# Fitting a helical minibinder to a PaaI family thioesterase

The target was a PaaI family thioesterase from Cryomorphaceae, possibly one domain of the full protein: MNEILKKYDKVNAFGALLGLELNVIEPGKVVYRMEITEKHLSNPAAAHGGAIASMMDGILGVSALSLATEKHRLVSTVEFKINYFAPIKLGDKLVGVGQVVFEGNRLISSEGTIYCENENMNVVCKGLGTFNSYPVEKNMMLGGEGDGD

The starting binder had 68 residues: SKLEEIAEQFAPVLRNAEALLERIKSGSISPEEARKKAPLITILFLDLLARLKKYLEEESEEGGEEEQ

Predicted starting complex, target first:
């Protein structure tokens, strides 16, 4: 994992709050794990859809980021979609796999699937996202716009 | 413990790998299904091996000792 990715993972306070565990398998391919505890629940019977969406955002976004940072680029989310297929409950052990499926000059698209490991790897969620890449040395914090270079 | 947690995560991946191998040997899995399952199992093994390697490196650096 390169230095930019290590810094991202280290400072991701929201990921730490959720208990997200990242592993970058290779640039453009990641695994995330998250166990559902009471803090993830929307009610006693089910995990909050927003908590699951946050896991998917990490899956899709870091797949793209891990590829972009190999070229000294960062990413920002253009959009992502998530489909929920099955209920997720307290104690479920989720594993998500993310992969880049398209890399253009500025746009990177990734797909993600979340499985419930304790339910025989049942697919509980799928997502697709598009991200804009930009040079890390650009003063994007000041300008906030993508660079096509 | 962290080691026990990692070991528990290995068990289902190993079972899925063994089941896949048995279906391949028996010819009861279609080539299409095999092409879907093998990459997923591979990724999950790589993930767990990386986690185990990291844990063992951290234990050896800190002189931690776990009974077996």
């Amino acid at each position: 994992m390169n230095e930019i990715l290590k810094k991202y993972d280290k400072v991701n306070a929201f990921g730490a709050l959720l208990g997200l565990e990242l592993n970058v398998i290779e640039p453009g391919k990641v695994v995330y794990r998250m166990e559902i505890t009471e803090k993830h629940l929307s009610n006693p019977a089910a995990a909050h859809g927003g908590a699951i969406a946050s896991m998917m955002d990490g899956i899709l976004g870091v797949s793209a980021l891990s590829l972009a940072t190999e070229k000294h680029r960062l990413v920002s989310t253009v959009e992502f979609k998530i489909n929920y297929f099955a209920p997720i409950k307290l104690g479920d052990k989720l594993v998500g796999v993310g992969q880049v499926v398209f890399e253009g000059n500025r746009l990177i698209s990734s797909e993600g699937t979340i499985y419930c490991e304790n339910e025989n790897m049942n697919v509980v969620c799928k997502g697709l996202g598009t991200f804009n890449s930009y040079p890390v040395e650009k003063n994007m914090m000041l300008g906030g716009e993508g660079d096509g270079d | 413990s962290k080691l026990e947690e990692i070991a528990e995560q290995f068990a289902p991946v190993l079972r899925n790998a063994e089941a896949l191998l048995e279906r391949i040997k028996s010819g009861s899995i279609s080539p299409e299904e095999a092409r879907k399952k093998a990459p997923l199992i591979t990724i999950l093994f790589l993930d767990l091996l990386a986690r185990l390697k990291k844990y063992l490196e951290e234990e050896s650096e800190e002189g931690g000792e776990e009974e077996q």

The site lay on the target's β-strands and a neighbouring loop. Strand residues there included the charged E21, R33, E35 and K93, the polar N23, and the largely hydrophobic V31, V95, V97, Y115 and M121. The loop held E117, N118 and N120. Every structure and binding effect described here, however plausible, was computed rather than measured.

Each candidate was made from the best design so far and compared with it. The first to hold that place was the starting binder, which had no reliably modelled position on the target.

## Along the binder's second helix

As far as predicted binding went, K53L was neutral. It replaced a long, positively charged side chain on helix 2 with a hydrophobic one. Neither version settled on the target in a dependable way, so there were no contacts to compare, and K53 stayed.

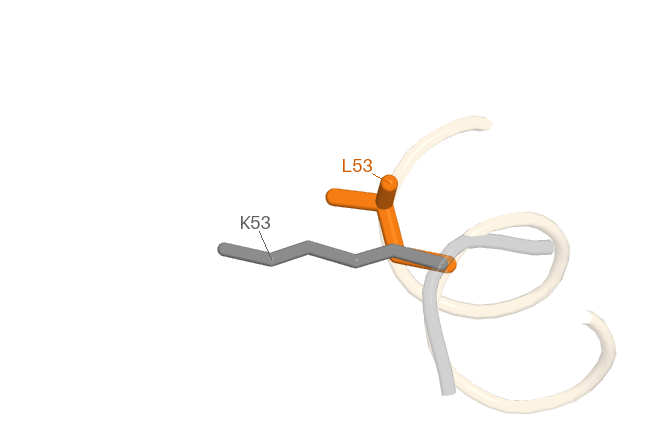
K53L, with no target residue near enough to draw; in the close-ups the old side chain is gray, the new one orange and target residues blue. Here and below, any dashes link polar atoms that lie close in one sampled model; the text follows the consensus of the predictions, so the two can differ.

With L48F, predicted binding held steady. Phenylalanine offers a broader, flatter hydrophobic surface than leucine, but the binder's placement remained just as uncertain. The change was not kept.

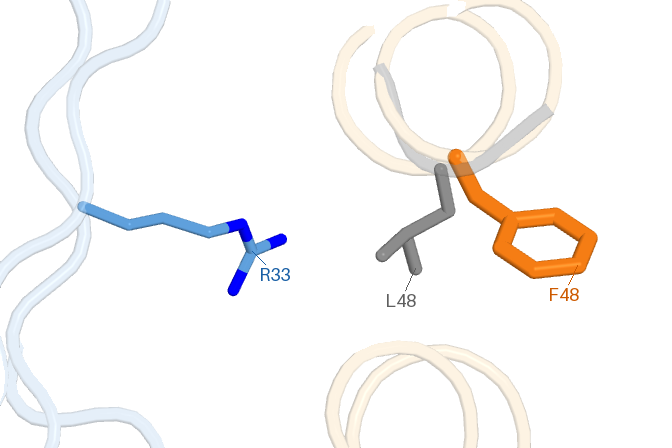
L48F, shown with the target's R33.

Introduced together, L40I/L46F lowered the predicted affinity. Both changes kept helix 2 hydrophobic while altering its shape, one by branching closer to the backbone and the other by adding a ring. With no trustworthy pose before or after, contacts could not explain the loss, and neither change could be blamed alone. Both leucines stayed.

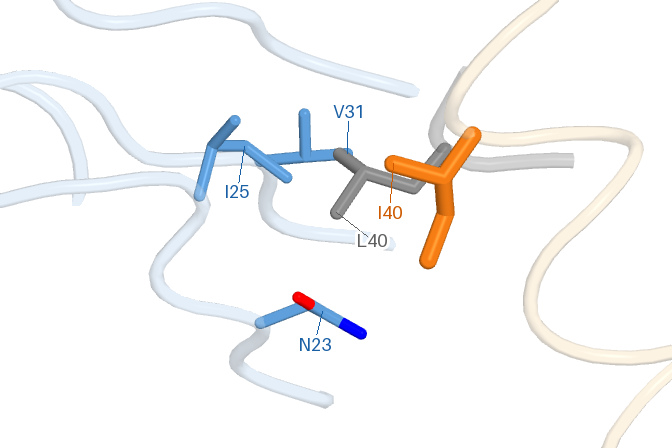
L40I with the target's N23, I25 and V31, the old binder laid onto the new pose.

## Positions on both helices

Set against the best design so far, E8D came out as a predicted tie. This change on helix 1 kept the negative charge and shortened its reach by one carbon. The binder still lacked a clear position on the target, and the change was dropped.

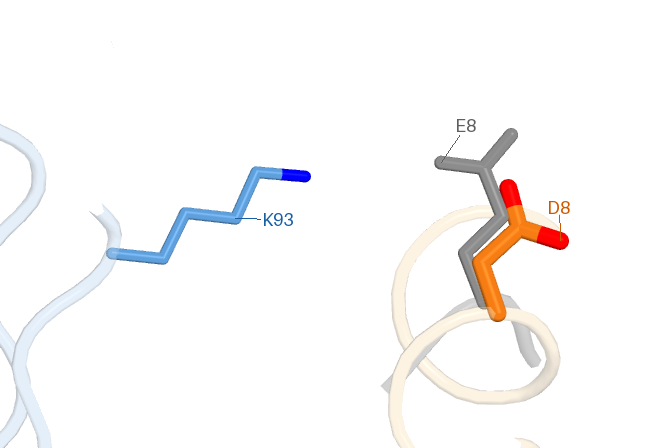
E8D, shown with the target's K93.

For E8N, predicted binding was steady too. This time the charge gave way to a neutral amide, again without a well-defined complex. Neither length nor charge at position 8 seemed to be what held the design back, and E8 remained.

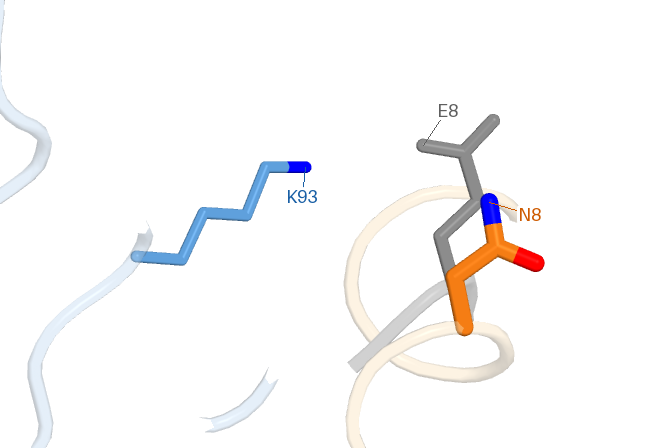
E8N, shown with the target's K93.

Predicted affinity following T42E was unchanged. Glutamate generally suits a helix better than threonine does, and it added a negative charge to helix 2, but the pose stayed unresolved. T42 was retained.

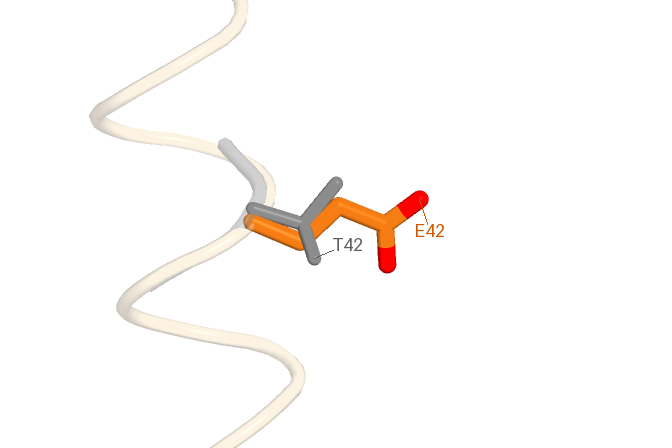
T42E, with no target residue close enough to draw.

## Helix 1 and the target's loop

For predicted binding to the target, N16Y was beneficial. With the small asparagine on helix 1 there had been no dependable pose. Now there was one, and the tyrosine rested against the target's N120 and M121, where the loop meets a strand. An aromatic ring can cover both a flat amide and a flexible methionine side chain, which probably gave the helix a place to settle. This candidate became the best design so far, and its contacts offered a basis for comparison.

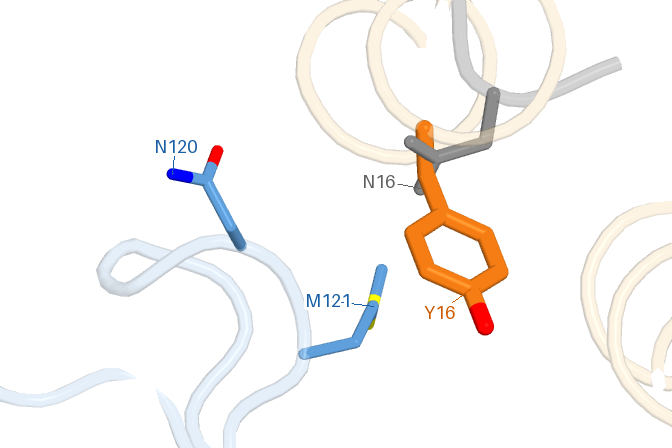
N16Y, shown with the target's N120 and M121.

## The edges of the strands and the loop

With L46D, modelled binding held steady. The leucine on helix 2 had packed against the target's I25, whereas the aspartate only grazed it. Trading a hydrophobic contact for a charge can be costly, so the tie suggested that this contact was peripheral and carried little weight. L46 stayed.

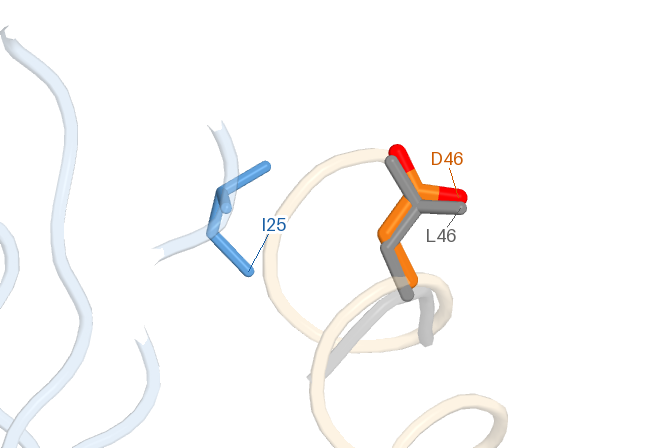
L46D, shown with the target's I25.

Placed on helix 1, V13H severely compromised the predicted affinity. The valine had only brushed the target's R33, E117 and M121, yet with histidine the binder no longer had a reliable pose at all. A larger, polar ring may have been hard to accommodate between the helix and those three residues. The change was rejected.

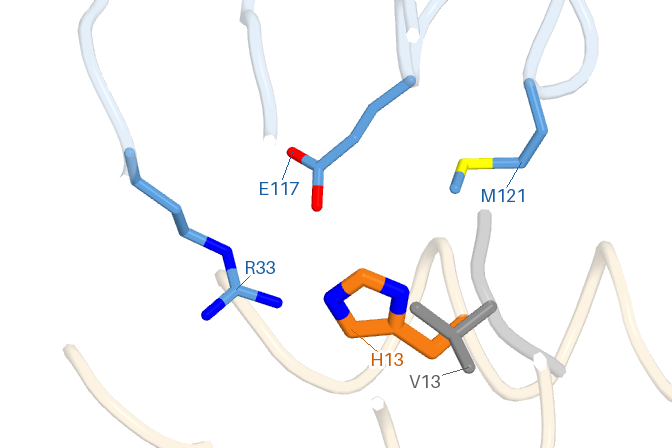
V13H, shown with the target's R33, E117 and M121.

Between V13N and the best design so far, the predicted advantage went to the existing design. The asparagine did form a hydrogen bond to the target's E117, which valine could not do. Elsewhere, the binder's Q9 gained a hydrogen bond to the target's E21, and its L40 and D47 packed against the target's M121 and N23, respectively. The binder's L44, meanwhile, lost its packing on the target's V95.

The new contacts alone did not explain the decline, though their spread suggested that the binder had shifted. Taken with the histidine result, this pointed to a preference for a compact, nonpolar side chain at position 13, and V13 stayed.

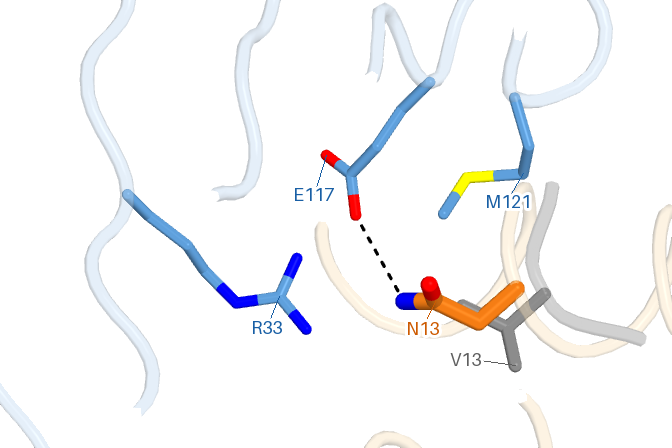
V13N, shown with the target's R33, E117 and M121.

For E5L, computed binding was steady. The glutamate near the start of helix 1 had sat close to the target's E21, putting two negative charges together. Leucine removed that pairing but made no lasting contact of its own. The repulsion was probably mild, as it often is where water can screen the charges, and the change was not adopted.

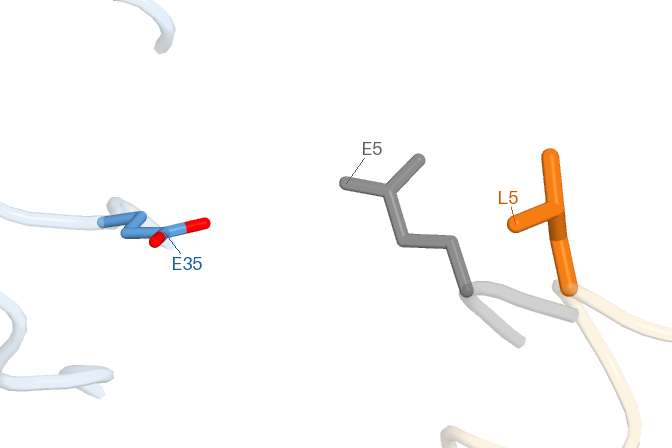
E5L, shown with the target's E35.

Following E8I, predicted affinity turned out unchanged. The glutamate had made only glancing contact with the target's K93, and the isoleucine had no consistent partner. Position 8 had now tolerated a shorter acid, an amide and a hydrophobic side chain, although the first two were tried before there was a clear pose. E8 was left in place.

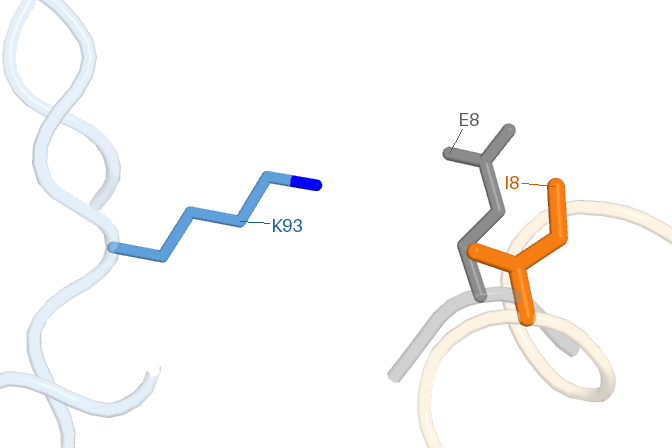
E8I, shown with the target's K93.

In terms of predicted binding, P39E was neutral. Neither the proline nor the glutamate at this helix 2 position kept in contact with the target. One turn along, the binder's I43 lost its packing against the target's I25 at no evident cost, another hint that I25 mattered little. P39 stayed.

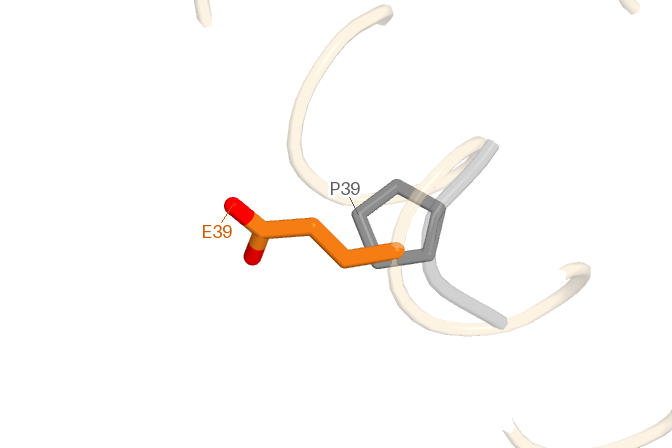
P39E, with no target residue close enough to draw.

## Around the target's E117 and N23

With Q9S/A50Y, predicted binding improved. On helix 1, the glutamine had only skimmed the target's R33 and E117, while the shorter serine formed a hydrogen bond to E117. On helix 2, the alanine had scarcely reached the target's N23, while the tyrosine lay against both N23 and I25. The binder's E8 also gained a salt bridge to the target's K93, and its I43 and L44 lost their packing on the target's I25 and V95, respectively.

Both changes made chemical sense. A serine hydroxyl can donate a hydrogen bond to a carboxylate at close range, and tyrosine spans a gap that alanine leaves open. Since neither was tried alone, the credit could not be divided. The pair was carried forward in the new best design so far.

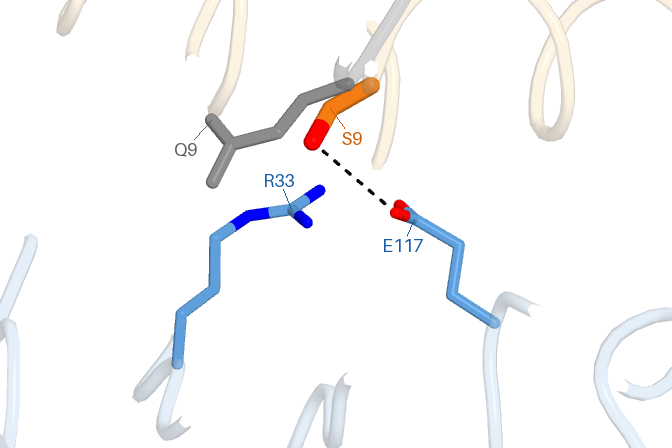
Q9S, shown with the target's R33 and E117.

Introduced into that design, P12N gave a greatly improved predicted affinity. The proline on helix 1 had packed against the target's E117, and the asparagine kept that packing while adding a hydrogen bond to it. The binder's Y16 also firmed up its contact with the target's N120, although its E5 came close to another negative charge, the target's E35.

Proline has no hydrogen to donate to a carboxylate, whereas asparagine's amide does, so E117 now had a second partner one turn from the binder's S9. Removing a proline from within a helix may also have made the backbone more regular. The same amide had bonded to E117 from position 13 with a poorer outcome, so its placement seemed to matter as much as its chemistry. P12N was kept.

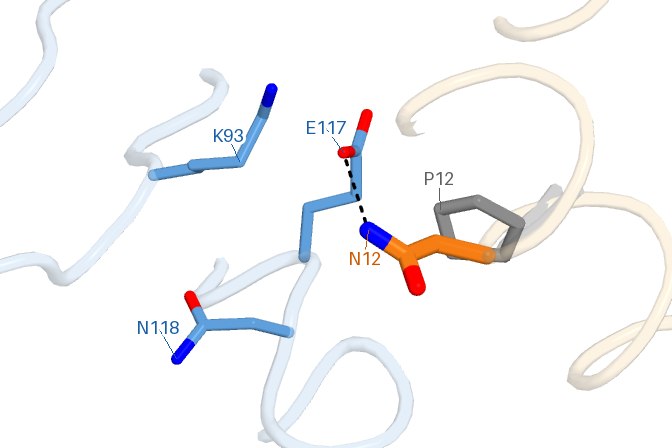
P12N, shown with the target's K93, E117 and N118.

## Near the target's N120

E18S/A19E against the best design so far was a predicted tie. Position 18 on helix 1 had no regular contact with the target as either glutamate or serine. At position 19, the alanine had none either, but the glutamate reached the target's N120 and formed a hydrogen bond. A bond at the rim competes with water and may have been worth little, though the two changes were not separated. Neither was kept.

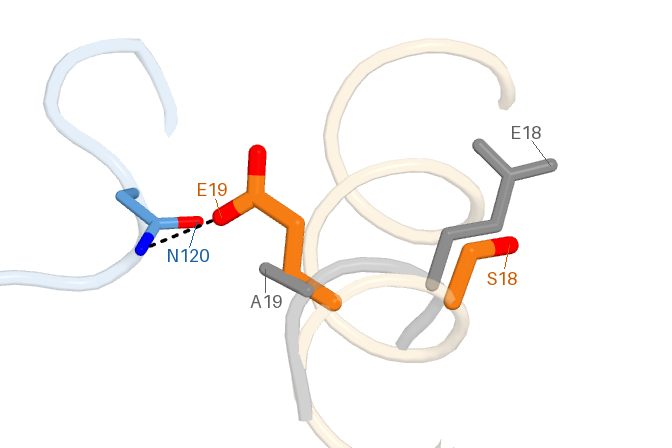
A19E and E18S, shown with the target's N120.

For Y16S, predicted binding was lower. The tyrosine had packed against the target's N120 and M121, and the serine hardly reached either. The binder's V13 picked up packing on M121, evidently without making up the difference. With both asparagine and serine faring worse than tyrosine, the large ring looked like the useful feature here. Y16 stayed.

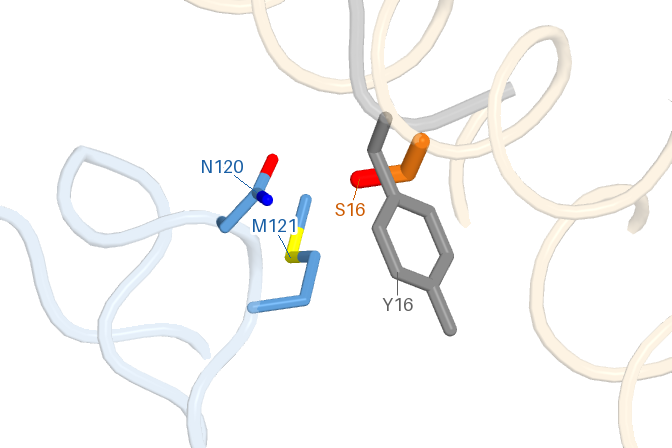
Y16S, shown with the target's N120 and M121.

## Back on helix 2

Modelled affinity following P39D was unchanged. Like glutamate before it, the aspartate found no stable partner on the target, and the proline had none to lose. Replacing a proline was apparently not helpful in itself, at least at a position away from the interface. P39 remained.

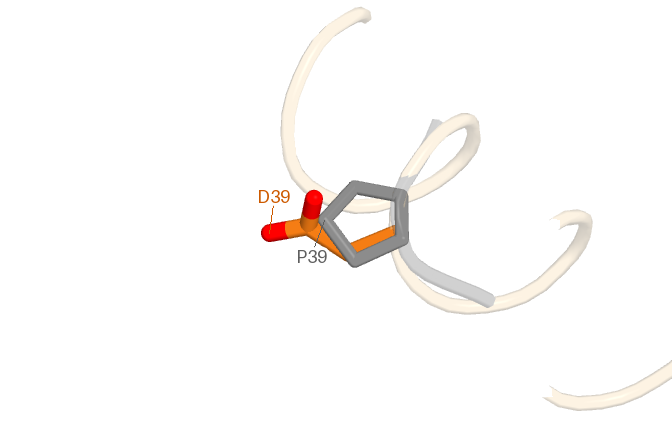
P39D, with no target residue close enough to draw.

## The whole interface

The best design overall carried Q9S/P12N/N16Y/A50Y: SKLEEIAESFANVLRYAEALLERIKSGSISPEEARKKAPLITILFLDLLYRLKKYLEEESEEGGEEEQ

It was predicted to bind far better than the starting design, and its modelled interface was well defined.

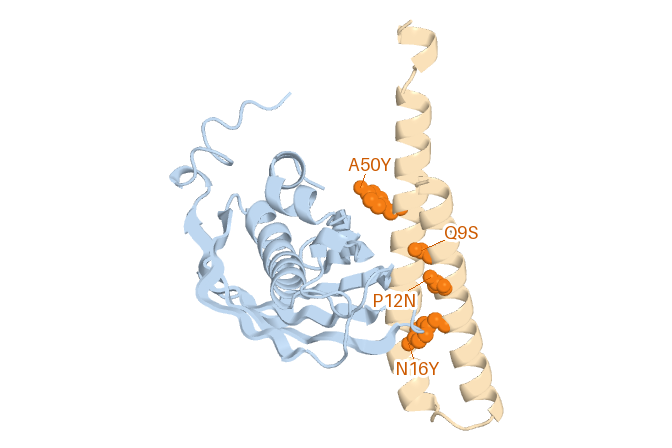
The whole final complex, with the target pale blue, the binder pale orange and the side chains that differ from the start as orange spheres.

On helix 1, the predictions favored small hydrogen-bond donors facing the target's E117, followed by an aromatic ring. The binder's S9 bonded to the target's R33 and E117, its N12 bonded to and packed against E117, and its Y16 covered N120 and M121. The evidence was clearest for N12 and Y16, since each was tested as a single change.

Helix 2 lay across the strands. The binder's hydrophobic L40, I43, L44 and L48 packed against the target's Y115, V97, M121 and R33, respectively, and its Y50 rested on the target's N23. Charged residues complemented this surface. The binder's D47 formed a salt bridge with the target's R33, hydrogen-bonded to N23 and packed on V31. Its R51 paired with the target's E21 and bonded to that residue's backbone, despite lying near the positive R33, and its K2 also formed a salt bridge with E21. Most of these positions were never varied alone, so their roles rested on the modelled structure.

The changes tried at binder positions 5, 8 and 39, and L46D, made little predicted difference, and an extra hydrogen bond was no guarantee of a gain. What the predictions argued against was a larger, polar side chain at position 13 or a small one at position 16. They favored keeping the compact V13, with serine and asparagine aimed at the target's E117 and tyrosine over its N120 and M121.